Client: How does the starting nanobody sit on its target, a bacterial SDR family NAD(P)-dependent oxidoreductase?

Target: MKTFLSIGTGPGIGLATAKRFAHEGFHVIISGRNKEKQEAMREELAKDGFSVEAIILDASNLEAVRSTILEMSTQHEGVDVLHYNAAAMHQASIGSQNMDTFLPDLATNVGGALVAIQTLEPIMTKQGAGSILLTGGLFATDPNPEYLSLSIGKAAIRNLAYGLFKPFKQKNIHVATVTVAAFVEANSAASKNIADAFWGLHTSDPKEWEAEITYSEN

Starting nanobody: QVQLVESGGGSVQPGGSLRLSCVVSGYLSGNYIVGWFRQVPGKGLEWVSGILLSNGITYYADSVKGRFTISQDNAKNTVYLQMNSLKPEDTAMYYCAAVLPGYYSYEDASYWGKGTQVTVSS

Predicted starting complex, target first:
């Protein structure tokens, strides 16, 4: 049974993507900061007969990200797919940025993704295959001045996908982002279509791999 | 300060039409999605429709596709929701909101209007 690990599993894109991989027979590990929310989503997936577990994980705690990946890899004999979906934001003008939240936001939006990829690289190299799938966003190329920690984060996510695409492809690891340019509600057509896009990135022929695809529903 | 002010609600018979307006005052970045949520008594908020201000791309909930049309008039800083073929189940308080692309929950909306009531009954 292949293993799918979601870091920052929310009820929209995160849950839809986890559900999509569960339908394909993956053991699904969901994670987030809120125990009650993660357990509710785990119960929803388990009710449909899927193999699922939930972990409490704060993606801004970089050591916790590393140790969690190592533990899951040990318990499940590897990690076949990572979905990094964690994002943090705080609305503020440039003059009112709060450093008590700005740097932790960057830890979630950038640092956690970097550490997750860094930890998985030797694991997936030894496995001979892997997919590292990153939830991107419109703010990567069209930033919002009221959401700079998120905007910088989405730019960094895009930069990770492009910067690592070629060297990781040489190791048979697909690093890619889906740039979301739409409002996505839980259990919506948009959430399901984005989940299908992540599945497509995982299953695509290496000759056709892309570093980025854009989702804009219309 | 950004403010969203709705208007155009009212009562109409099934099959009727209404046009809601949301006037945006103050500076709002073009990469916001401005649109509509509704609250039916006894249910949570439901997303209805939105428009990405910078390029005019429109989004619709499945329950309203083909019946509702969202549009914008940049000269008037106004977003419109044309509601046709109205049904009793469309009865709700309609709120204009400014939200972000991606999924961050409607509880994370940056700005909300006060709402306008739409009632569809015979």
């Amino acid at each position: 049974m292949k293993t799918f690990l979601s870091i920052g599993t929310g009820p929209g894109i995160g849950l839809a993507t986890a559900k999509r991989f569960a339908h394909e027979g993956f053991h699904v590990i969901i994670s987030g900061r809120n125990k009650e929310k993660q357990e509710a989503m785990r119960e929803e997936l388990a009710k449909d007969g899927f193999s699922v577990e939930a972990i409490i994980l704060d993606a801004s705690n970089l050591e916790a990200v590393r140790s969690t990946i190592l533990e899951m890899s040990t318990q499940h004999e590897g990690v076949d797919v990572l979905h990094y979906n964690a994002a943090a934001m705080h609305q503020a003008s440039i003059g009112s940025q709060n450093m008590d939240t700005f740097l932790p936001d960057l830890a979630t939006n950038v640092g956690g993704a970097l550490v997750a990829i860094q930890t998985l690289e030797p694991i997936m190299t030894k496995q001979g295959a892997g997919s590292i799938l990153l939830t991107g966003g419109l703010f990567a190329t069209d930033p919002n001045p009221e959401y700079l920690s998120l905007s910088i984060g989405k730019a960094a996510i895009r930069n990770l996908a492009y910067g690592l695409f070629k060297p990781f492809k040489q190791k048979n690891i697909h690093v890619a982002t889906v740039t979301v340019a739409a409002f996505v509600e839980a259990n919506s057509a948009a959430s399901k279509n984005i989940a299908d896009a992540f599945w497509g990135l995982h299953t695509s022929d290496p000759k056709e791999w892309e570093a980025e695809i854009t989702y804009s529903e219309n | 300060q950004v403010q969203l002010v709705e208007s155009g609600g009212g009562s109409v018979q099934p099959g009727g039409s209404l046009r809601l307006s949301c006037v945006v005052s103050g500076y709002l970045s073009g990469n916001y999605i401005v649109g509509w949520f509704r609250q039916v008594p006894g249910k949570g908020l439901e997303w209805v429709s939105g428009i990405l201000l910078s390029n005019g791309i429109t989004y619709y909930a499945d329950s309203v596709k083909g019946r509702f049309t969202i549009s914008q008039d940049n000269a008037k800083n106004t977003v419109y929701l044309q509601m046709n073929s109205l049904k009793p189940e469309d009865t709700a308080m309609y709120y204009c909101a400014a939200v972000l692309p991606g999924y961050y929950s409607y509880e994370d909306a940056s700005y909300w209007g006060k709402g306008t009531q739409v009632t569809v009954s015979s």

Consultant: Numbering each chain sequentially, the binder's CDR1 lies along the target's loop from Asp142 to Tyr147. CDR3 reaches target Met89, Phe139 and Ala182, while framework Phe37 and Trp47 meet target Phe183. All structures and binding outcomes here are computed predictions, not measurements.

Client: With aspartate in place of Tyr104 and tyrosine in place of Asp108, does the variant retain less affinity than the start?

Consultant: No, it is predicted to hold more, and becomes the incumbent, our best so far. Position 104 leaves target Met89 and Leu150 to graze the glycine-rich loop around Gly12. Position 108 trades packing on target Met89 for a hydrogen bond to Tyr147. Either mutation could be responsible.

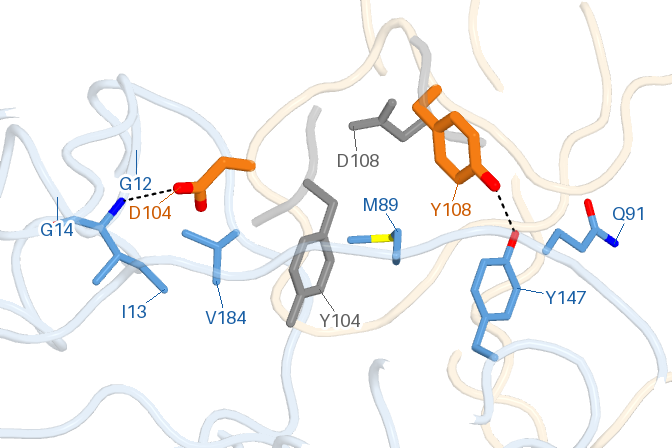
Aspartate in place of Tyr104 and tyrosine in place of Asp108 near target Gly12, Met89 and Tyr147, with old side chains gray, new ones orange and target residues blue. Each close-up shows one of several predicted models, with close polar atoms joined by dashes; a bond that most other predictions lack is treated as absent in the text.

Client: Would glutamine in place of Ser29, phenylalanine in place of Tyr59, valine in place of Tyr103 and aspartate in place of Glu107 be preferred over the incumbent?

Consultant: Yes, this variant is predicted to bind better, and all four carry forward. Phe59 keeps target Ala182 but loses Phe183 and Asn218. Val103 packs on target Met89 as the tyrosine did, while Gln29 and Asp107 only brush the surface. These contacts don't readily explain the gain.

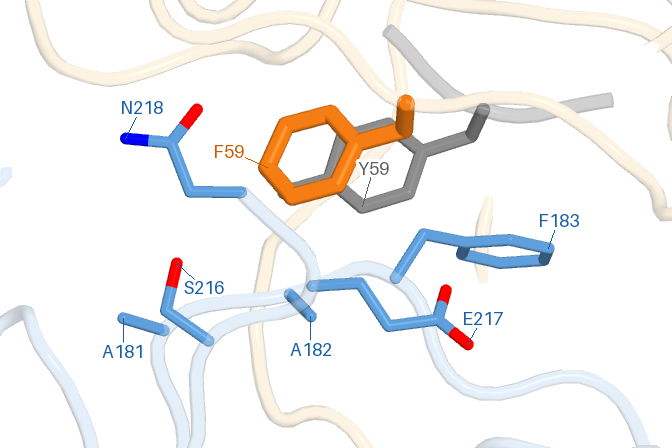
Phenylalanine in place of Tyr59, beside target Ala182, Phe183 and Asn218.

Client: Is tyrosine in place of Asp104, with arginine in place of Tyr106, an upgrade?

Consultant: No, a large predicted downgrade. In the incumbent, Asp104 hydrogen-bonds to target Asn85 and the backbone of Gly10, Gly12, Ile13 and Gly14. Such loops often cradle a cofactor's phosphate, so a carboxylate plausibly suits this one. Tyrosine loses those bonds. Arg106 gains a salt bridge to target Glu185 but gives up packing on Pro11 and Lys37.

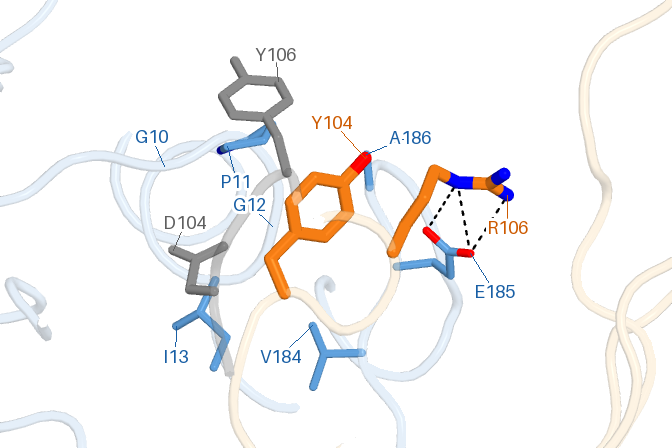
Tyrosine in place of Asp104 and arginine in place of Tyr106, near target Gly10 to Ile13 and Glu185.

Client: Does affinity fall with phenylalanine in place of Ile33, tryptophan in place of Leu100, valine in place of Pro101 and valine in place of Tyr106?

Consultant: Yes, predicted affinity falls sharply, and no reliable pose emerges. The incumbent's Ile33, Leu100 and Pro101 cover a hydrophobic patch including target Met89, Phe139, Ala182 and Phe183. The replacements are hydrophobic too, so shape may be the trouble.

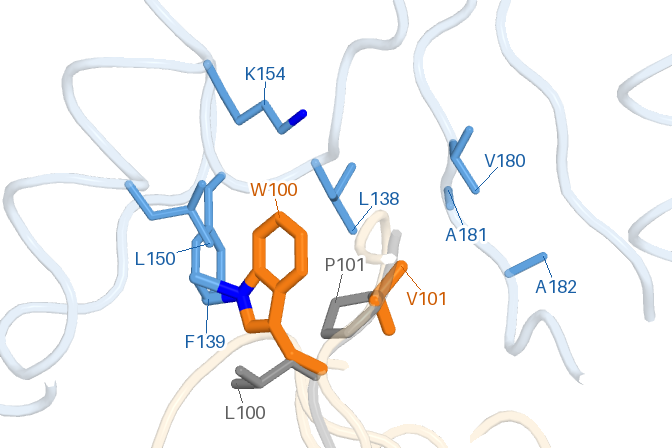
Tryptophan in place of Leu100 and valine in place of Pro101, near target Phe139, Leu150 and Ala182.

Client: Would tyrosine in place of Gly30 and glycine in place of Tyr32 be preferred?

Consultant: No, the incumbent is expected to bind far better. Tyr32 packs on target Asn144 and Tyr147 and hydrogen-bonds to Glu146. Glycine supplies none of that, and Tyr30 merely skims target Asn144, so the new ring apparently cannot stand in for the old.

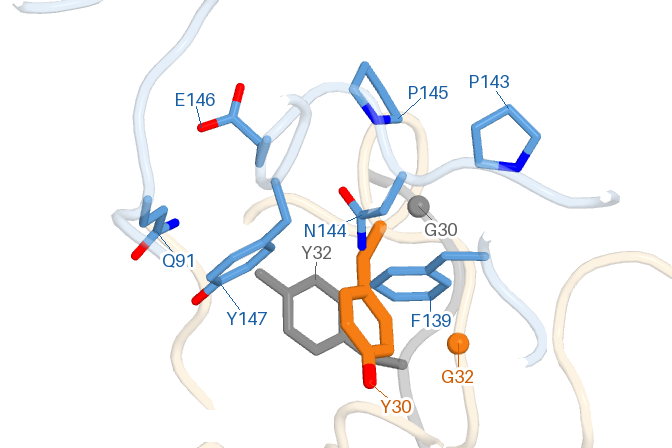
Tyrosine in place of Gly30 and glycine in place of Tyr32, along target Asn144 to Tyr147.

Client: Is phenylalanine in place of Leu52, with leucine in place of Ser54, an upgrade?

Consultant: No, more of a sidegrade in the predictions, so the incumbent stays. Phe52 keeps target Leu138 and adds Ala181, while Leu54 loses serine's faint contact with target Asp142. There seems to be room for a ring at 52.

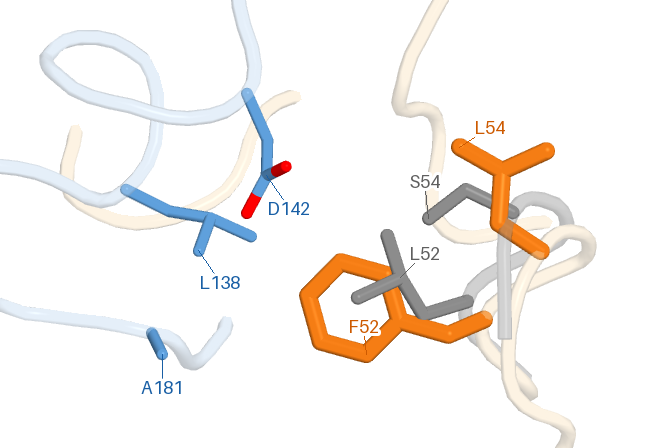
Phenylalanine in place of Leu52 and leucine in place of Ser54, near target Leu138, Asp142 and Ala181.

Client: Is less affinity retained with valine in place of Asn31, leucine in place of Tyr32, leucine in place of Val99 and phenylalanine in place of Leu100?

Consultant: Yes, far less is predicted, with no dependable pose. The new side chains cannot reproduce the hydrogen bonds from Asn31 to target Asp142 or from Tyr32 to target Glu146. Larger residues at 99 and 100 may also crowd the hydrophobic patch.

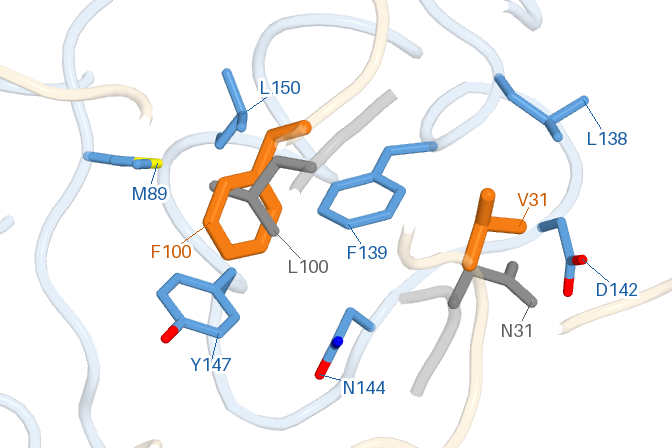
Valine in place of Asn31 and phenylalanine in place of Leu100, near target Phe139, Asp142 and Tyr147.

Client: Would glutamate in place of Gly30, histidine in place of Leu52, leucine in place of Gly102 and proline in place of Asp107 engage the target better?

Consultant: No, the predictions strongly favor the incumbent, and the variant's placement is uncertain. Gly102 pairs its backbone with target Ala182, so a side chain there, or a rigid proline at 107, might disturb CDR3. The cause isn't isolated.

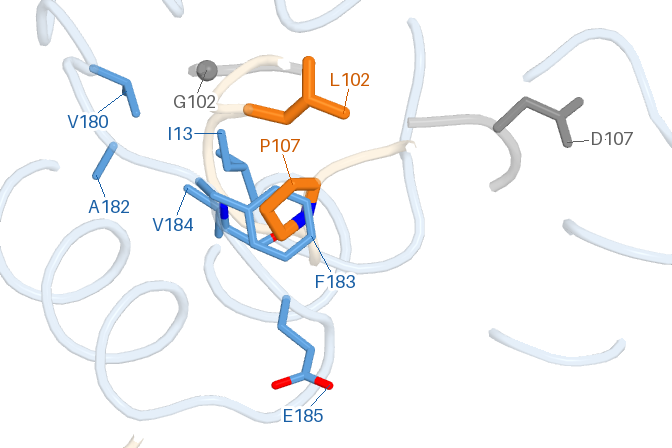
Leucine in place of Gly102 and proline in place of Asp107, laid onto the earlier pose near target Ala182 to Glu185.

Client: Is it an upgrade to put tryptophan in place of Gly30, threonine in place of Ile57, leucine in place of Phe59 and glycine in place of Tyr111?

Consultant: No, a steep predicted downgrade, without a trustworthy pose. Glycine cannot make Tyr111's hydrogen bonds to target Gln91 and Glu146. Bulk at 30, or losing Phe59's ring against target Ala182, could also contribute.

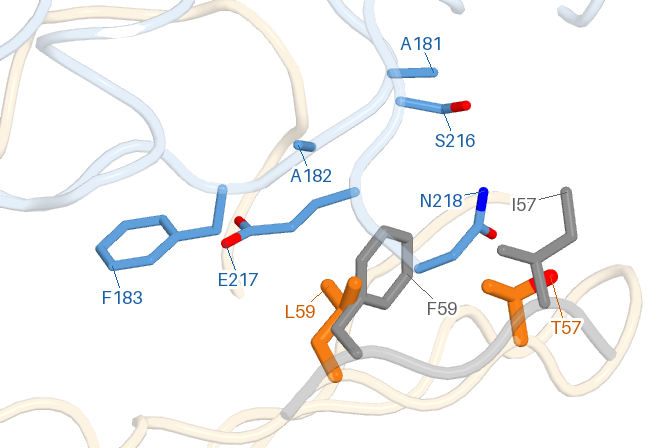
Threonine in place of Ile57 and leucine in place of Phe59, near target Ala182 and Asn218.

Client: Does isoleucine in place of Val99, with serine in place of Pro101, retain less affinity?

Consultant: Yes, much less is predicted, and the pose is unresolved. Val99 rests on target Phe183, and Pro101 on target Phe139 and Ala182. Serine is polar and more flexible, so it may cost both packing and loop shape, though isoleucine could share the blame.

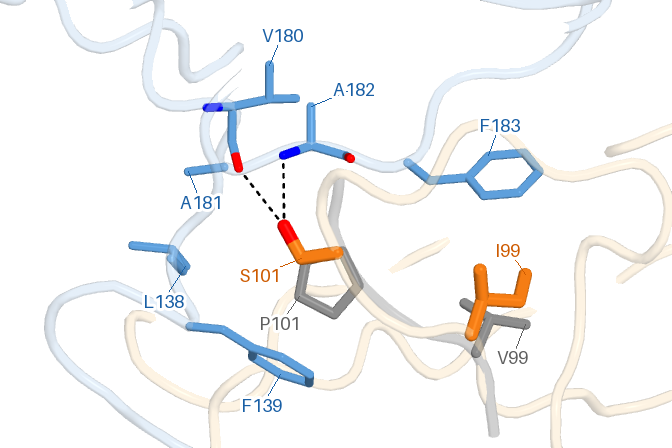
Isoleucine in place of Val99 and serine in place of Pro101, near target Phe139, Ala182 and Phe183.

Client: Would tyrosine in place of Phe59 and alanine in place of Pro101 be preferred?

Consultant: No, the incumbent is modelled to bind far better, and the variant has no convincing pose. Earlier designs accommodate Tyr59 against target Ala182, so suspicion falls on losing the proline. Valine, serine and alanine all lack its backbone-constraining ring.

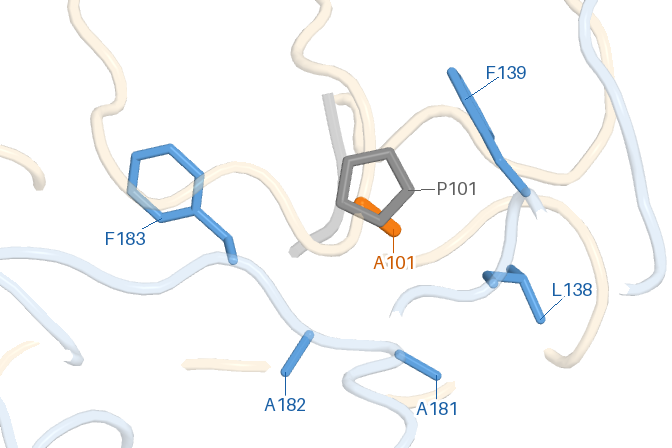
Alanine in place of Pro101, beside target Phe139 and Ala182.

Client: Is tyrosine in place of Leu52, with alanine in place of Ser54, an upgrade?

Consultant: No, a predicted sidegrade, so neither is kept. Tyr52 retains target Leu138 and hydrogen-bonds to Asp142, which Ala54 grazes as serine does. The new bond may merely offset the water it displaces.

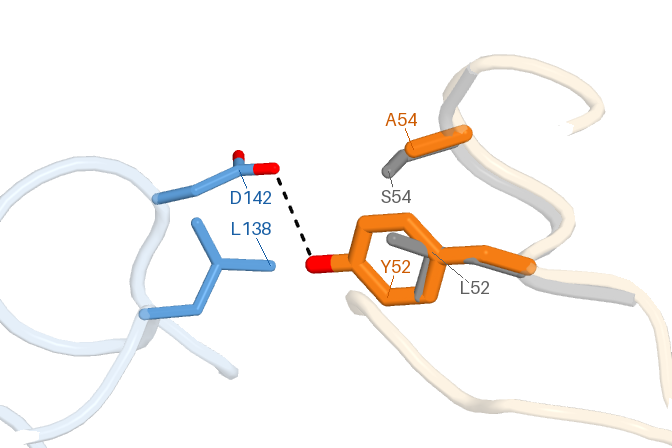
Tyrosine in place of Leu52 and alanine in place of Ser54, near target Leu138 and Asp142.

Client: Does alanine in place of Gly30, with serine in place of Asn55, retain less affinity?

Consultant: No, it is predicted to hold more, and becomes the incumbent. Neither new residue steadily touches the target, but binder Asn31 regains hydrogen bonds to target Pro143 and Asn144. Alanine may steady CDR1, an indirect effect that can't be separated from serine's.

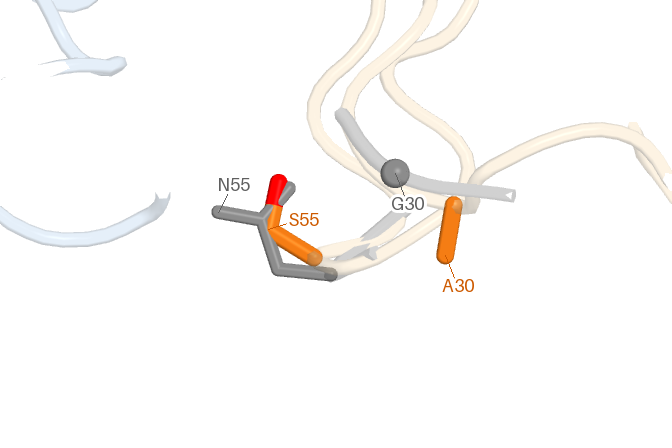
Alanine in place of Gly30 and serine in place of Asn55, with the old binder laid onto the new pose and no target residue close enough to draw.

Client: Would valine in place of Ile33 and methionine in place of Gly102 be preferred?

Consultant: No, the incumbent is predicted to bind better. Met102 keeps the backbone bond to target Ala182 and adds packing on Leu138, Phe139, Lys154 and Val180. However, Val33 loses target Ala182 and binder Leu100 loses target Met89, so filling that space may displace useful packing.

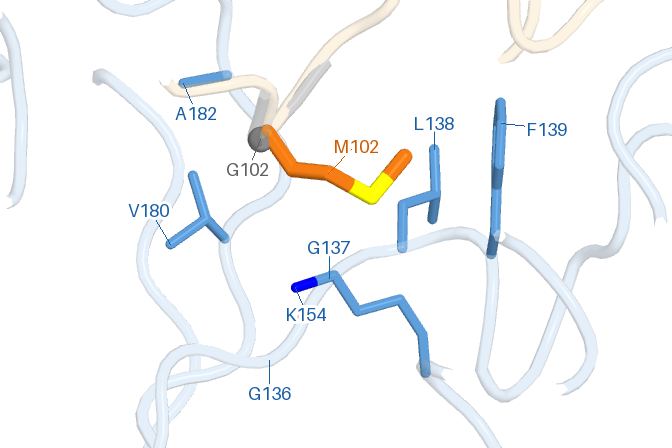
Methionine in place of Gly102, among target Leu138, Phe139, Lys154 and Val180.

Client: Is serine in place of Gln29, aspartate in place of Asn31, histidine in place of Tyr32 and valine in place of Gly102 an upgrade?

Consultant: No, a severe predicted downgrade, with no reliable pose. Aspartate lacks Asn31's hydrogen-bond donor and would put negative charge beside target Asp142. Histidine may fall short of target Glu146, and valine may crowd position 102.

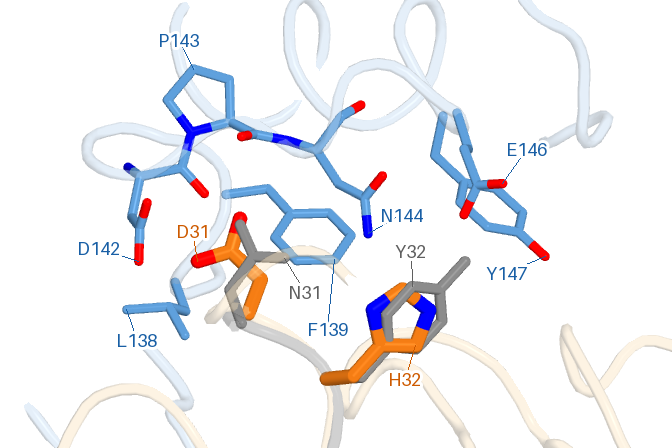
Aspartate in place of Asn31 and histidine in place of Tyr32, laid onto the earlier pose near target Asp142 and Glu146.

Client: Which design comes out best?

Consultant: The incumbent carrying Gln29, Ala30, Ser55, Phe59, Val103, Asp104, Asp107 and Tyr108. Its interface is confidently modelled, and it is predicted to bind far better than the start.

Final nanobody: QVQLVESGGGSVQPGGSLRLSCVVSGYLQANYIVGWFRQVPGKGLEWVSGILLSSGITFYADSVKGRFTISQDNAKNTVYLQMNSLKPEDTAMYYCAAVLPGVDSYDYASYWGKGTQVTVSS

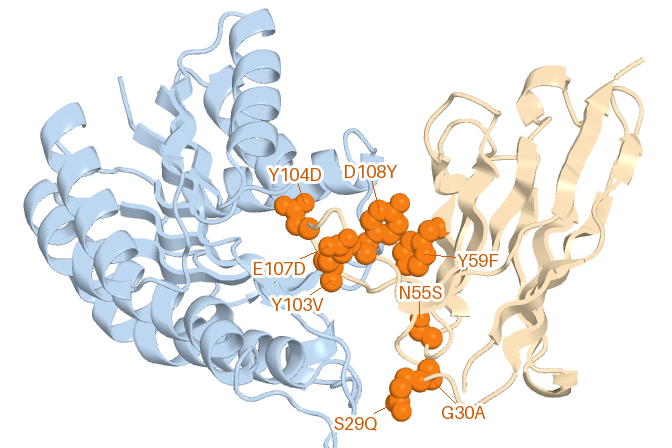
The whole final complex, target pale blue and binder pale orange, with side chains that differ from the start as orange spheres.

Client: What does this target want from a binder?

Consultant: The predictions favor aspartate at 104 for the target's glycine-rich loop, and compact hydrophobic residues, Ile33, Val99, Leu100 and Pro101, for its patch around Phe139 and Phe183. They favor glycine at 102, pairing with target Ala182, and neutral hydrogen-bond donors, Asn31, Tyr32 and Tyr111, facing target Asp142 and Glu146. Positions 52 and 54 look tolerant.

They disfavor replacing Pro101, adding bulk at 30, 100 or 102, and stripping those donors. Since mutations always come in groups here, each preference is an inference.